Designing a nanobody against a Pedobacter response regulator domain

The target was a response regulatory domain-containing protein from Pedobacter, possibly represented here by just one domain.

Target sequence: MAIGLFLYSFLMERIVIQETDPAVLEVLDISLTEAGFEVHATDHCAPDFLDIIAAKQPHLVVLDFKLSGKEAIEVCNQIKQRFPHLPIIAVSCNYNINQDYERHGFDDYIRKPFDLDLLVKILRKHIPKV

The starting design was a nanobody of 116 residues: EVQLVESGGGLVQAGGSLGLSCSASGLDLRFQHVGWYRQAPGKQREFVARITTGGITKYADTVKGRFTISRDNAKNTVYLQMNSLKPEDTAVYYCSSGVGAGEVYWGQGTLVTVSS

The two are predicted to dock like this:
């Protein structure tokens, strides 16, 4: 048994990020990688997003919550049905996201524009600790 | 090998209280997110409450303010305290554990019946 490999895999902070704005996605990917996360960045959810999650084994997912959030809400429901213990964080310009995220099954939210230090703090709140 | 065992279910009058336990063997719940789900006859299983490894809790709107999830790592056990029970809380309650997109474990369930 490779105990060292098991502990190493257990300590990695793996995340999947979906963001439709390519400039924002790049900043998130670079900045969170520099903060120590293993990042998989994508600009689309369909059709393979659940397969990506299964393959990457993230500790949490960040979803772009645009406008009314209809697409993000549907994706969140699909993820929770397959992966009931996977935290999902909404990222949004929506003024009302603080009131809406919990009702729609998200575990937390982040408003755009965001402070990178605050972003990291929120994400780490939802990742397993030893 | 891995087992989650729920206990504490039973018959209780509306307005009453009941405490459920989820004990694990073959699995260390310190490193697991743990949730409670319930399934009423003829309905789909629904989320009730969860607690993360870091102690962050979340509740379904239908139980918020009445149910409390907690964790005792020394006993490798997670609890669901259910207060102000209503007939619509009648269901089989399941404990589930996992981390991220990894392996998901389920208990066999415990029946809660709330009579009017």

Both chains are numbered sequentially, without an antibody numbering scheme. All structures and binding effects described here were computed, and none was measured.

The starting design touched the target with all three CDR loops. In CDR1, F31 rested on target V130, and H33 on target H85 and P128. In CDR2, R50 formed a salt bridge with target D107, K58 hydrogen-bonded to the backbone of target F106, T53 lay against target P128, and I56 against target K125 and H126. Framework residue K64 paired with target E102.

In CDR3, S96 and the backbone of S97 hydrogen-bonded to target H85. V99 met target P128, V104 met target P84, and A101 sat among target I53, Q57 and F83. Each trial edited the template, meaning the best design so far, which at first was this one.

Trial 1. At a quick pass, K58->Y/G98->S seemed to hurt predicted binding. In the template, K58 of CDR2 bonded to the backbone of target F106, while G98 of CDR3 only grazed target H85. The variant could not be placed reliably, so its contacts were unknown. Replacing a flexible cation with an aromatic ring, or adding a side chain to a loop glycine, might each have disturbed the fit. The template was kept.

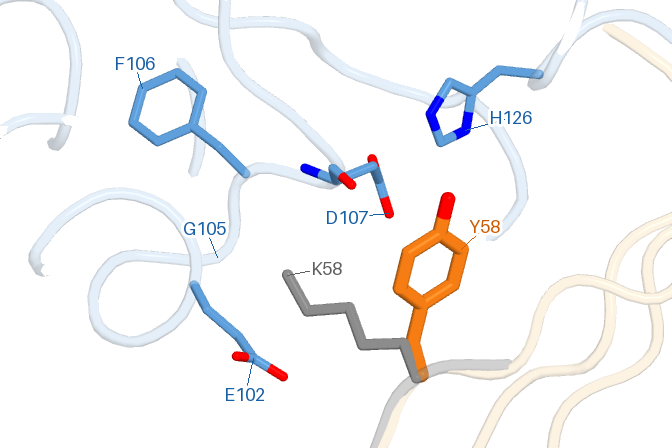
K58->Y laid onto the earlier design's pose, with the old side chain in gray, the new one in orange, and target residues including E102, F106 and D107 in blue. Only one of the repeated predictions is pictured each time, with dashes for its possible hydrogen bonds; only those that persist from model to model count as bonds in the text.

Trial 2. Next to the template, the H33->N variant was predicted to bind better. The CDR1 histidine had leaned on target H85 and P128. Asparagine gave up P128, stayed against H85 and added a hydrogen bond to its backbone. A short amide apparently suited this spot because it could reach the target's main chain while still packing closely. N33 was carried forward.

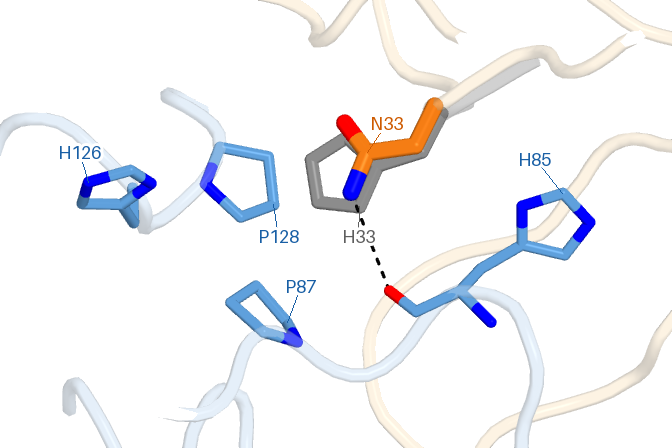
H33->N with target H85, P87, H126 and P128.

Trial 3. G100->Q was annotated as probably a much worse binder in the prediction. G100 of CDR3 had lightly brushed target P58, H59, H85 and L86, and the variant yielded no dependable pose. Glycine has no side chain and permits unusual backbone angles, and either property may have helped the loop settle here. The edit was dropped.

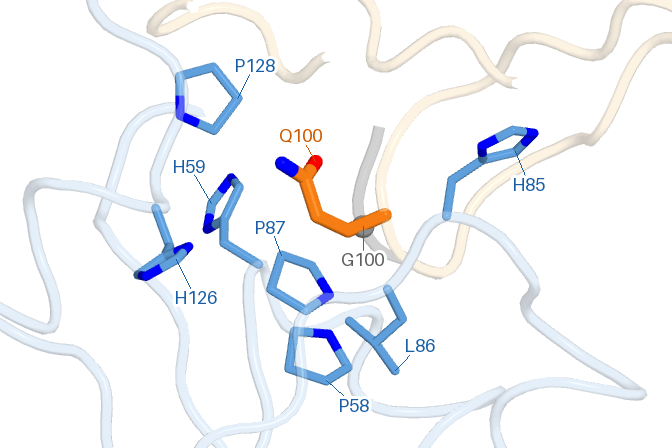
G100->Q with target P58, H59, H85 and L86.

Trial 4. V34->S against the template was roughly a tie in predicted binding. Valine and serine alike made only marginal contact with target H85, so exchanging a hydrophobic group for a hydroxyl at this CDR1 position changed little at the interface. The template retained V34.

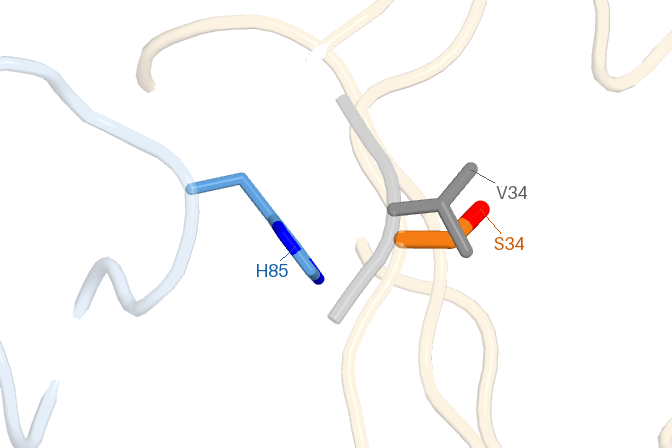
V34->S with target H85.

Trial 5. The computed reading of K58->H/G100->Q was a probable large loss in affinity. In this template K58 bonded to the backbone of target G105, and G100 still skimmed the patch around target H85. No trustworthy pose emerged. Since G100->Q alone had already caused a large predicted loss, the result said little about histidine at 58. Neither edit was kept.

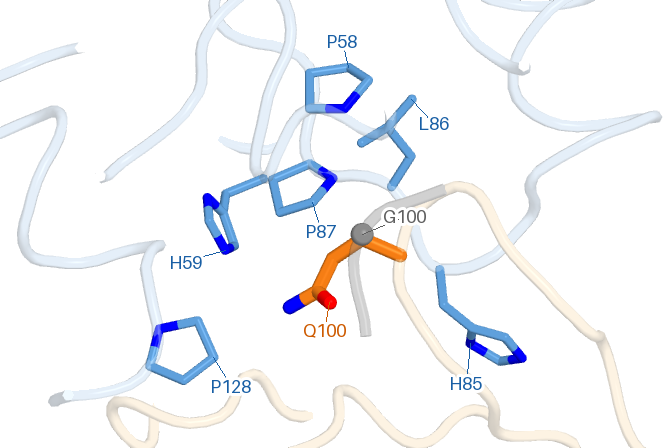
G100->Q with target P58, H59, H85 and L86.

Trial 6. On a first look, G54->N/K58->H seemed to help predicted binding greatly. G54 had lacked a steady partner, whereas N54 hydrogen-bonded to the backbone of target K125. H58 traded lysine's bond to the target G105 backbone for hydrogen bonds to target E102 and the backbone of target D107, and it packed against both residues. A compact ring that can donate and accept hydrogen bonds plausibly suited this acidic patch. Elsewhere, binder A101 lost a backbone bond with target P58. Both CDR2 edits added contacts, so neither could take sole credit, and both entered the template.

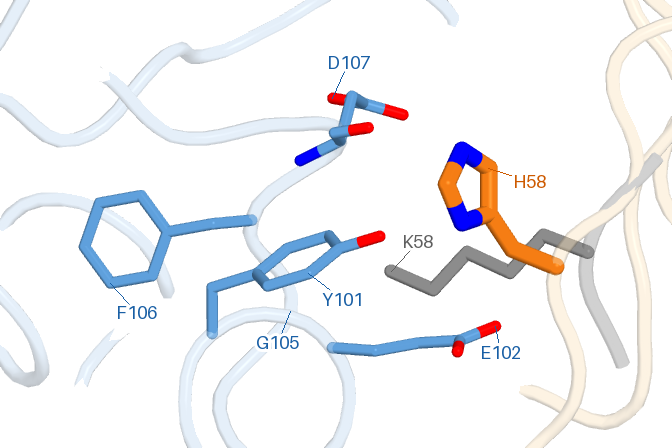
K58->H with target E102, G105, F106 and D107.

Trial 7. Compared with the template, the I56->K/H58->N variant was expected to bind far worse. I56 had rested on target K125 and H126. K56 instead touched target D108 and H126 and bonded to target Y101 and the D107 backbone. N58 still lay against target E102 and D107, but without histidine's hydrogen bonds. The effects spread: binder N33 lost its packing and a backbone bond with target H85, while binder Y37, V99 and V104 gained contacts. The new contacts apparently could not replace those surrendered, and the template stood.

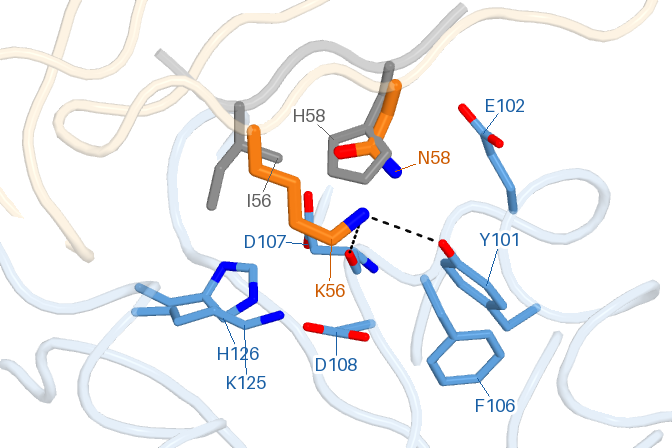
I56->K/H58->N with target Y101, E102, D107, D108, K125 and H126.

Trial 8. V34->S/V104->Q came out of the modelling as probably a much worse binder. Position 34 remained barely in touch with target H85. In CDR3, Q104 kept valine's contact with target P84, reached target F83 and bonded to the H85 backbone. Binder Y37 and S96 also gained contacts nearby, but binder H58 lost its hold on target E102. The longer glutamine may have shifted the nanobody away from that acid, since V34->S alone had been neutral on an earlier template. The pair was discarded.

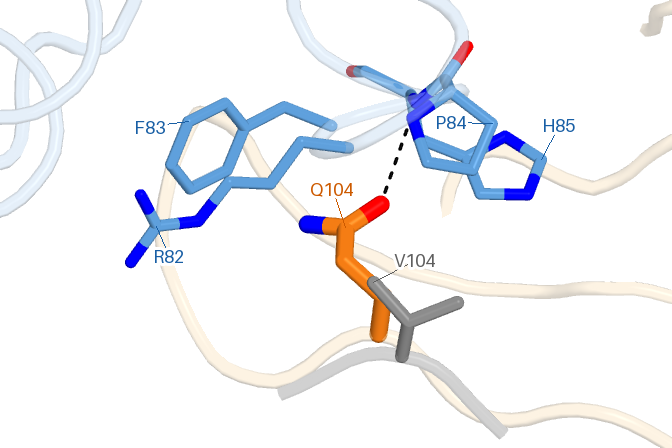
V104->Q with target R82, F83, P84 and H85.

Trial 9. Between S97->N and the template, predicted binding favored the template by a wide margin. S97 of CDR3 had bonded to target H85 through its own backbone, and the variant had no credible pose. A backbone bond can still depend on the side chain, and the larger asparagine may have crowded or reshaped the loop. S97 stayed.

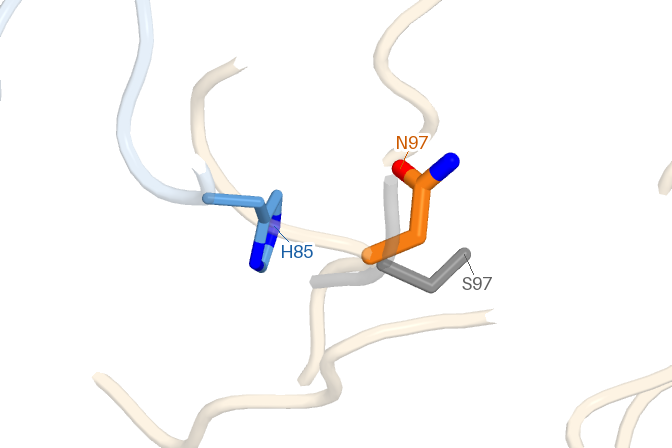
S97->N laid onto the earlier design's pose, with target H85.

Trial 10. V34->L/H58->Y read as a probable large drop in modelled affinity. Leucine, like valine, scarcely reached target H85. Y58 preserved the packing on target E102 and D107 and the bond to the D107 backbone, but it hydrogen-bonded to target H126 in place of E102. The E102 bond had also vanished in trials 7 and 8, which suggested that it mattered, although a cost from L34 could not be excluded. The template was unchanged.

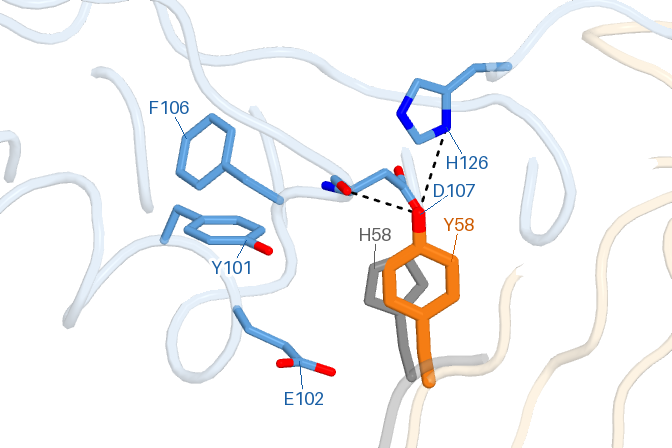
H58->Y with target Y101, E102, D107 and H126.

Trial 11. G100->Q, now tried on the template carrying N54 and H58, seemed to hurt predicted binding. Where glycine had made only glancing contacts, glutamine lay against target H59, L86, P87 and P128 and formed a backbone-to-backbone bond with L86. The side chain could therefore be accommodated, and these added contacts did not explain the loss. Strain in the loop, or the cost of partly burying an amide, was a possible cause. G100 remained.

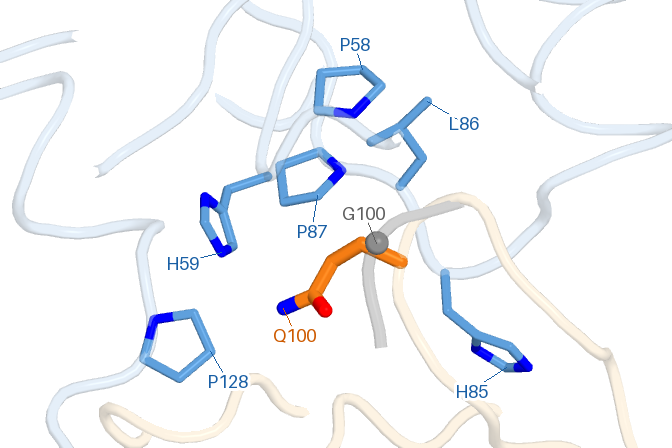
G100->Q with target H59, L86, P87 and P128.

Trial 12. Beside the template, the R50->Y/I56->Y variant was computed to bind far worse. R50, although close to the like charge of target K80, had formed a salt bridge with target D107 and bonded to the target G105 backbone. I56 had lain against target K125 and H126. The variant could not be positioned with confidence. Tyrosine cannot make that salt bridge, and two rings may have crowded CDR2, but these effects were not separable. Both edits were dropped.

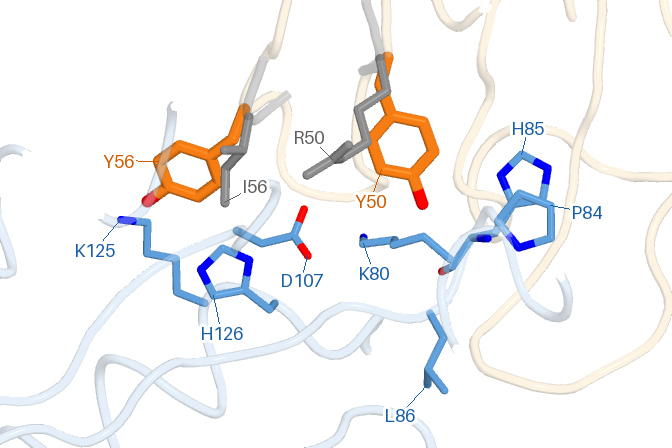
R50->Y/I56->Y with target K80, D107, K125 and H126.

Trial 13. The prediction marked V34->S/V99->Q as probably a better binder. S34 stayed at the fringe of target H85. V99 of CDR3 only grazed H85 in this template, whereas Q99 packed against target P128, presumably helped by its longer reach. Given the earlier neutral result for V34->S, glutamine was the likelier contributor, though it was not tested alone. Both edits were carried forward.

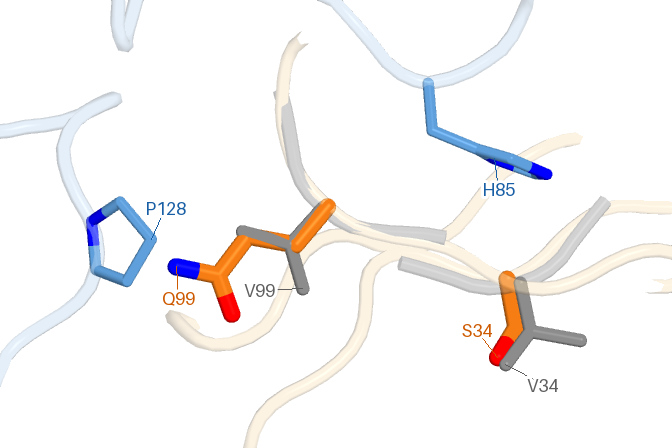
V34->S/V99->Q with target H85 and P128.

Trial 14. Setting Q32->N/V104->A against the template gave the predicted binding advantage to the template. Neither residue at CDR1 position 32 held a steady target contact, and A104 still touched target P84, so the contacts offered no clear explanation. Alanine may have covered the proline less well than valine, or N32 may have altered its loop. Neither was adopted.

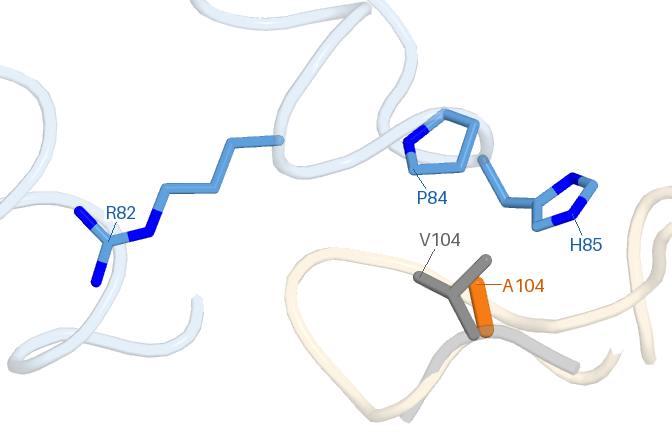
V104->A with target R82, P84 and H85.

Trial 15. The reading for S96->H was probably a steep fall in computed affinity. S96, at the base of CDR3, had hydrogen-bonded to target H85, and the variant gave no reliable pose. Histidine can also form hydrogen bonds, but its ring probably could not fit where the small hydroxyl had. S96 was retained.

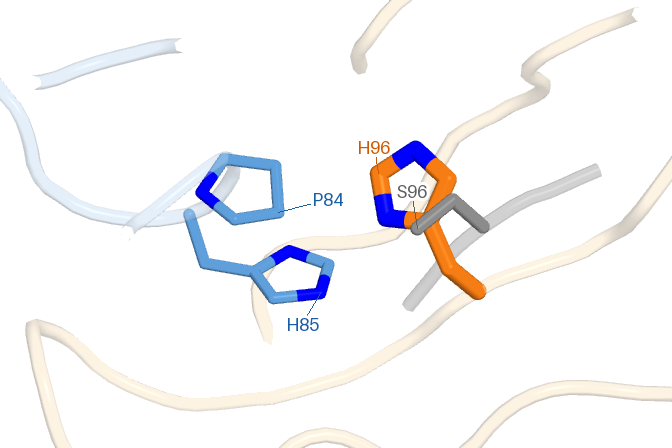
S96->H with target P84 and H85.

Trial 16. At a glance, Y59->F seemed about neutral for predicted binding. This CDR2 residue bonded to target E102 through its backbone, and phenylalanine did the same, so the tyrosine hydroxyl appeared dispensable. The template kept Y59.

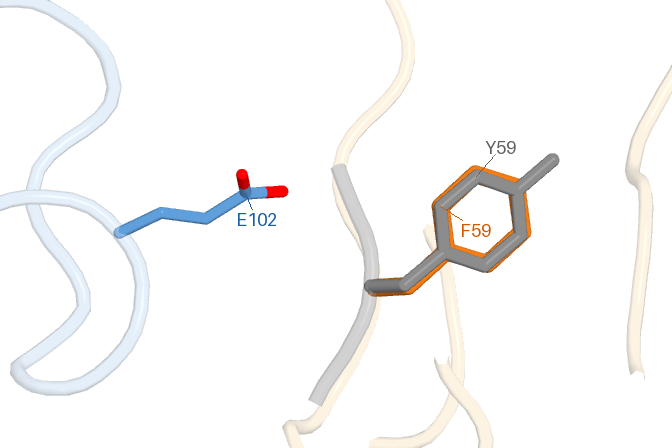
Y59->F with target E102.

The best design overall came from trial 13 and carried H33->N/V34->S/G54->N/K58->H/V99->Q. It was predicted to bind far better than the start, with moderate confidence in the modelled interface.

Final sequence: EVQLVESGGGLVQAGGSLGLSCSASGLDLRFQNSGWYRQAPGKQREFVARITTNGITHYADTVKGRFTISRDNAKNTVYLQMNSLKPEDTAVYYCSSGQGAGEVYWGQGTLVTVSS

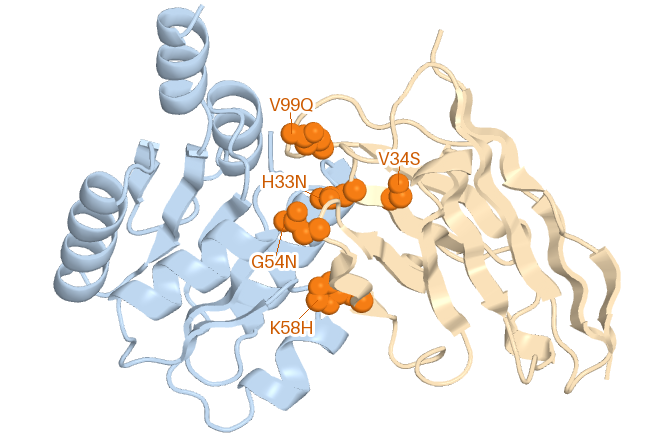
The whole final complex, with the target in pale blue, the binder in pale orange and the side chains that differ from the start as orange spheres.

Around target H85, the predictions favored small polar binder residues: N33, S96 and S97. Nearby, they favored glycine at 100, a medium-sized hydrophobic V104 on target P84, and probably the reach of Q99 toward target P128. Binder position 34 tolerated serine, and position 59 tolerated phenylalanine.

At target E102 and D107, the favored design offered H58 for hydrogen bonding and packing, with R50 and K64 supplying salt bridges. Binder D61 paired with target R103. Toward the target's C-terminus, the amide of N54 bonded to the backbone of target K125 and I127, and hydrophobic I56 rested on K125.

The predictions argued against bulkier residues at binder positions 96, 97 and 100, and against combinations that removed R50 or broke the bond from H58 to target E102. Extra contacts were a poor guide when established ones were lost in exchange.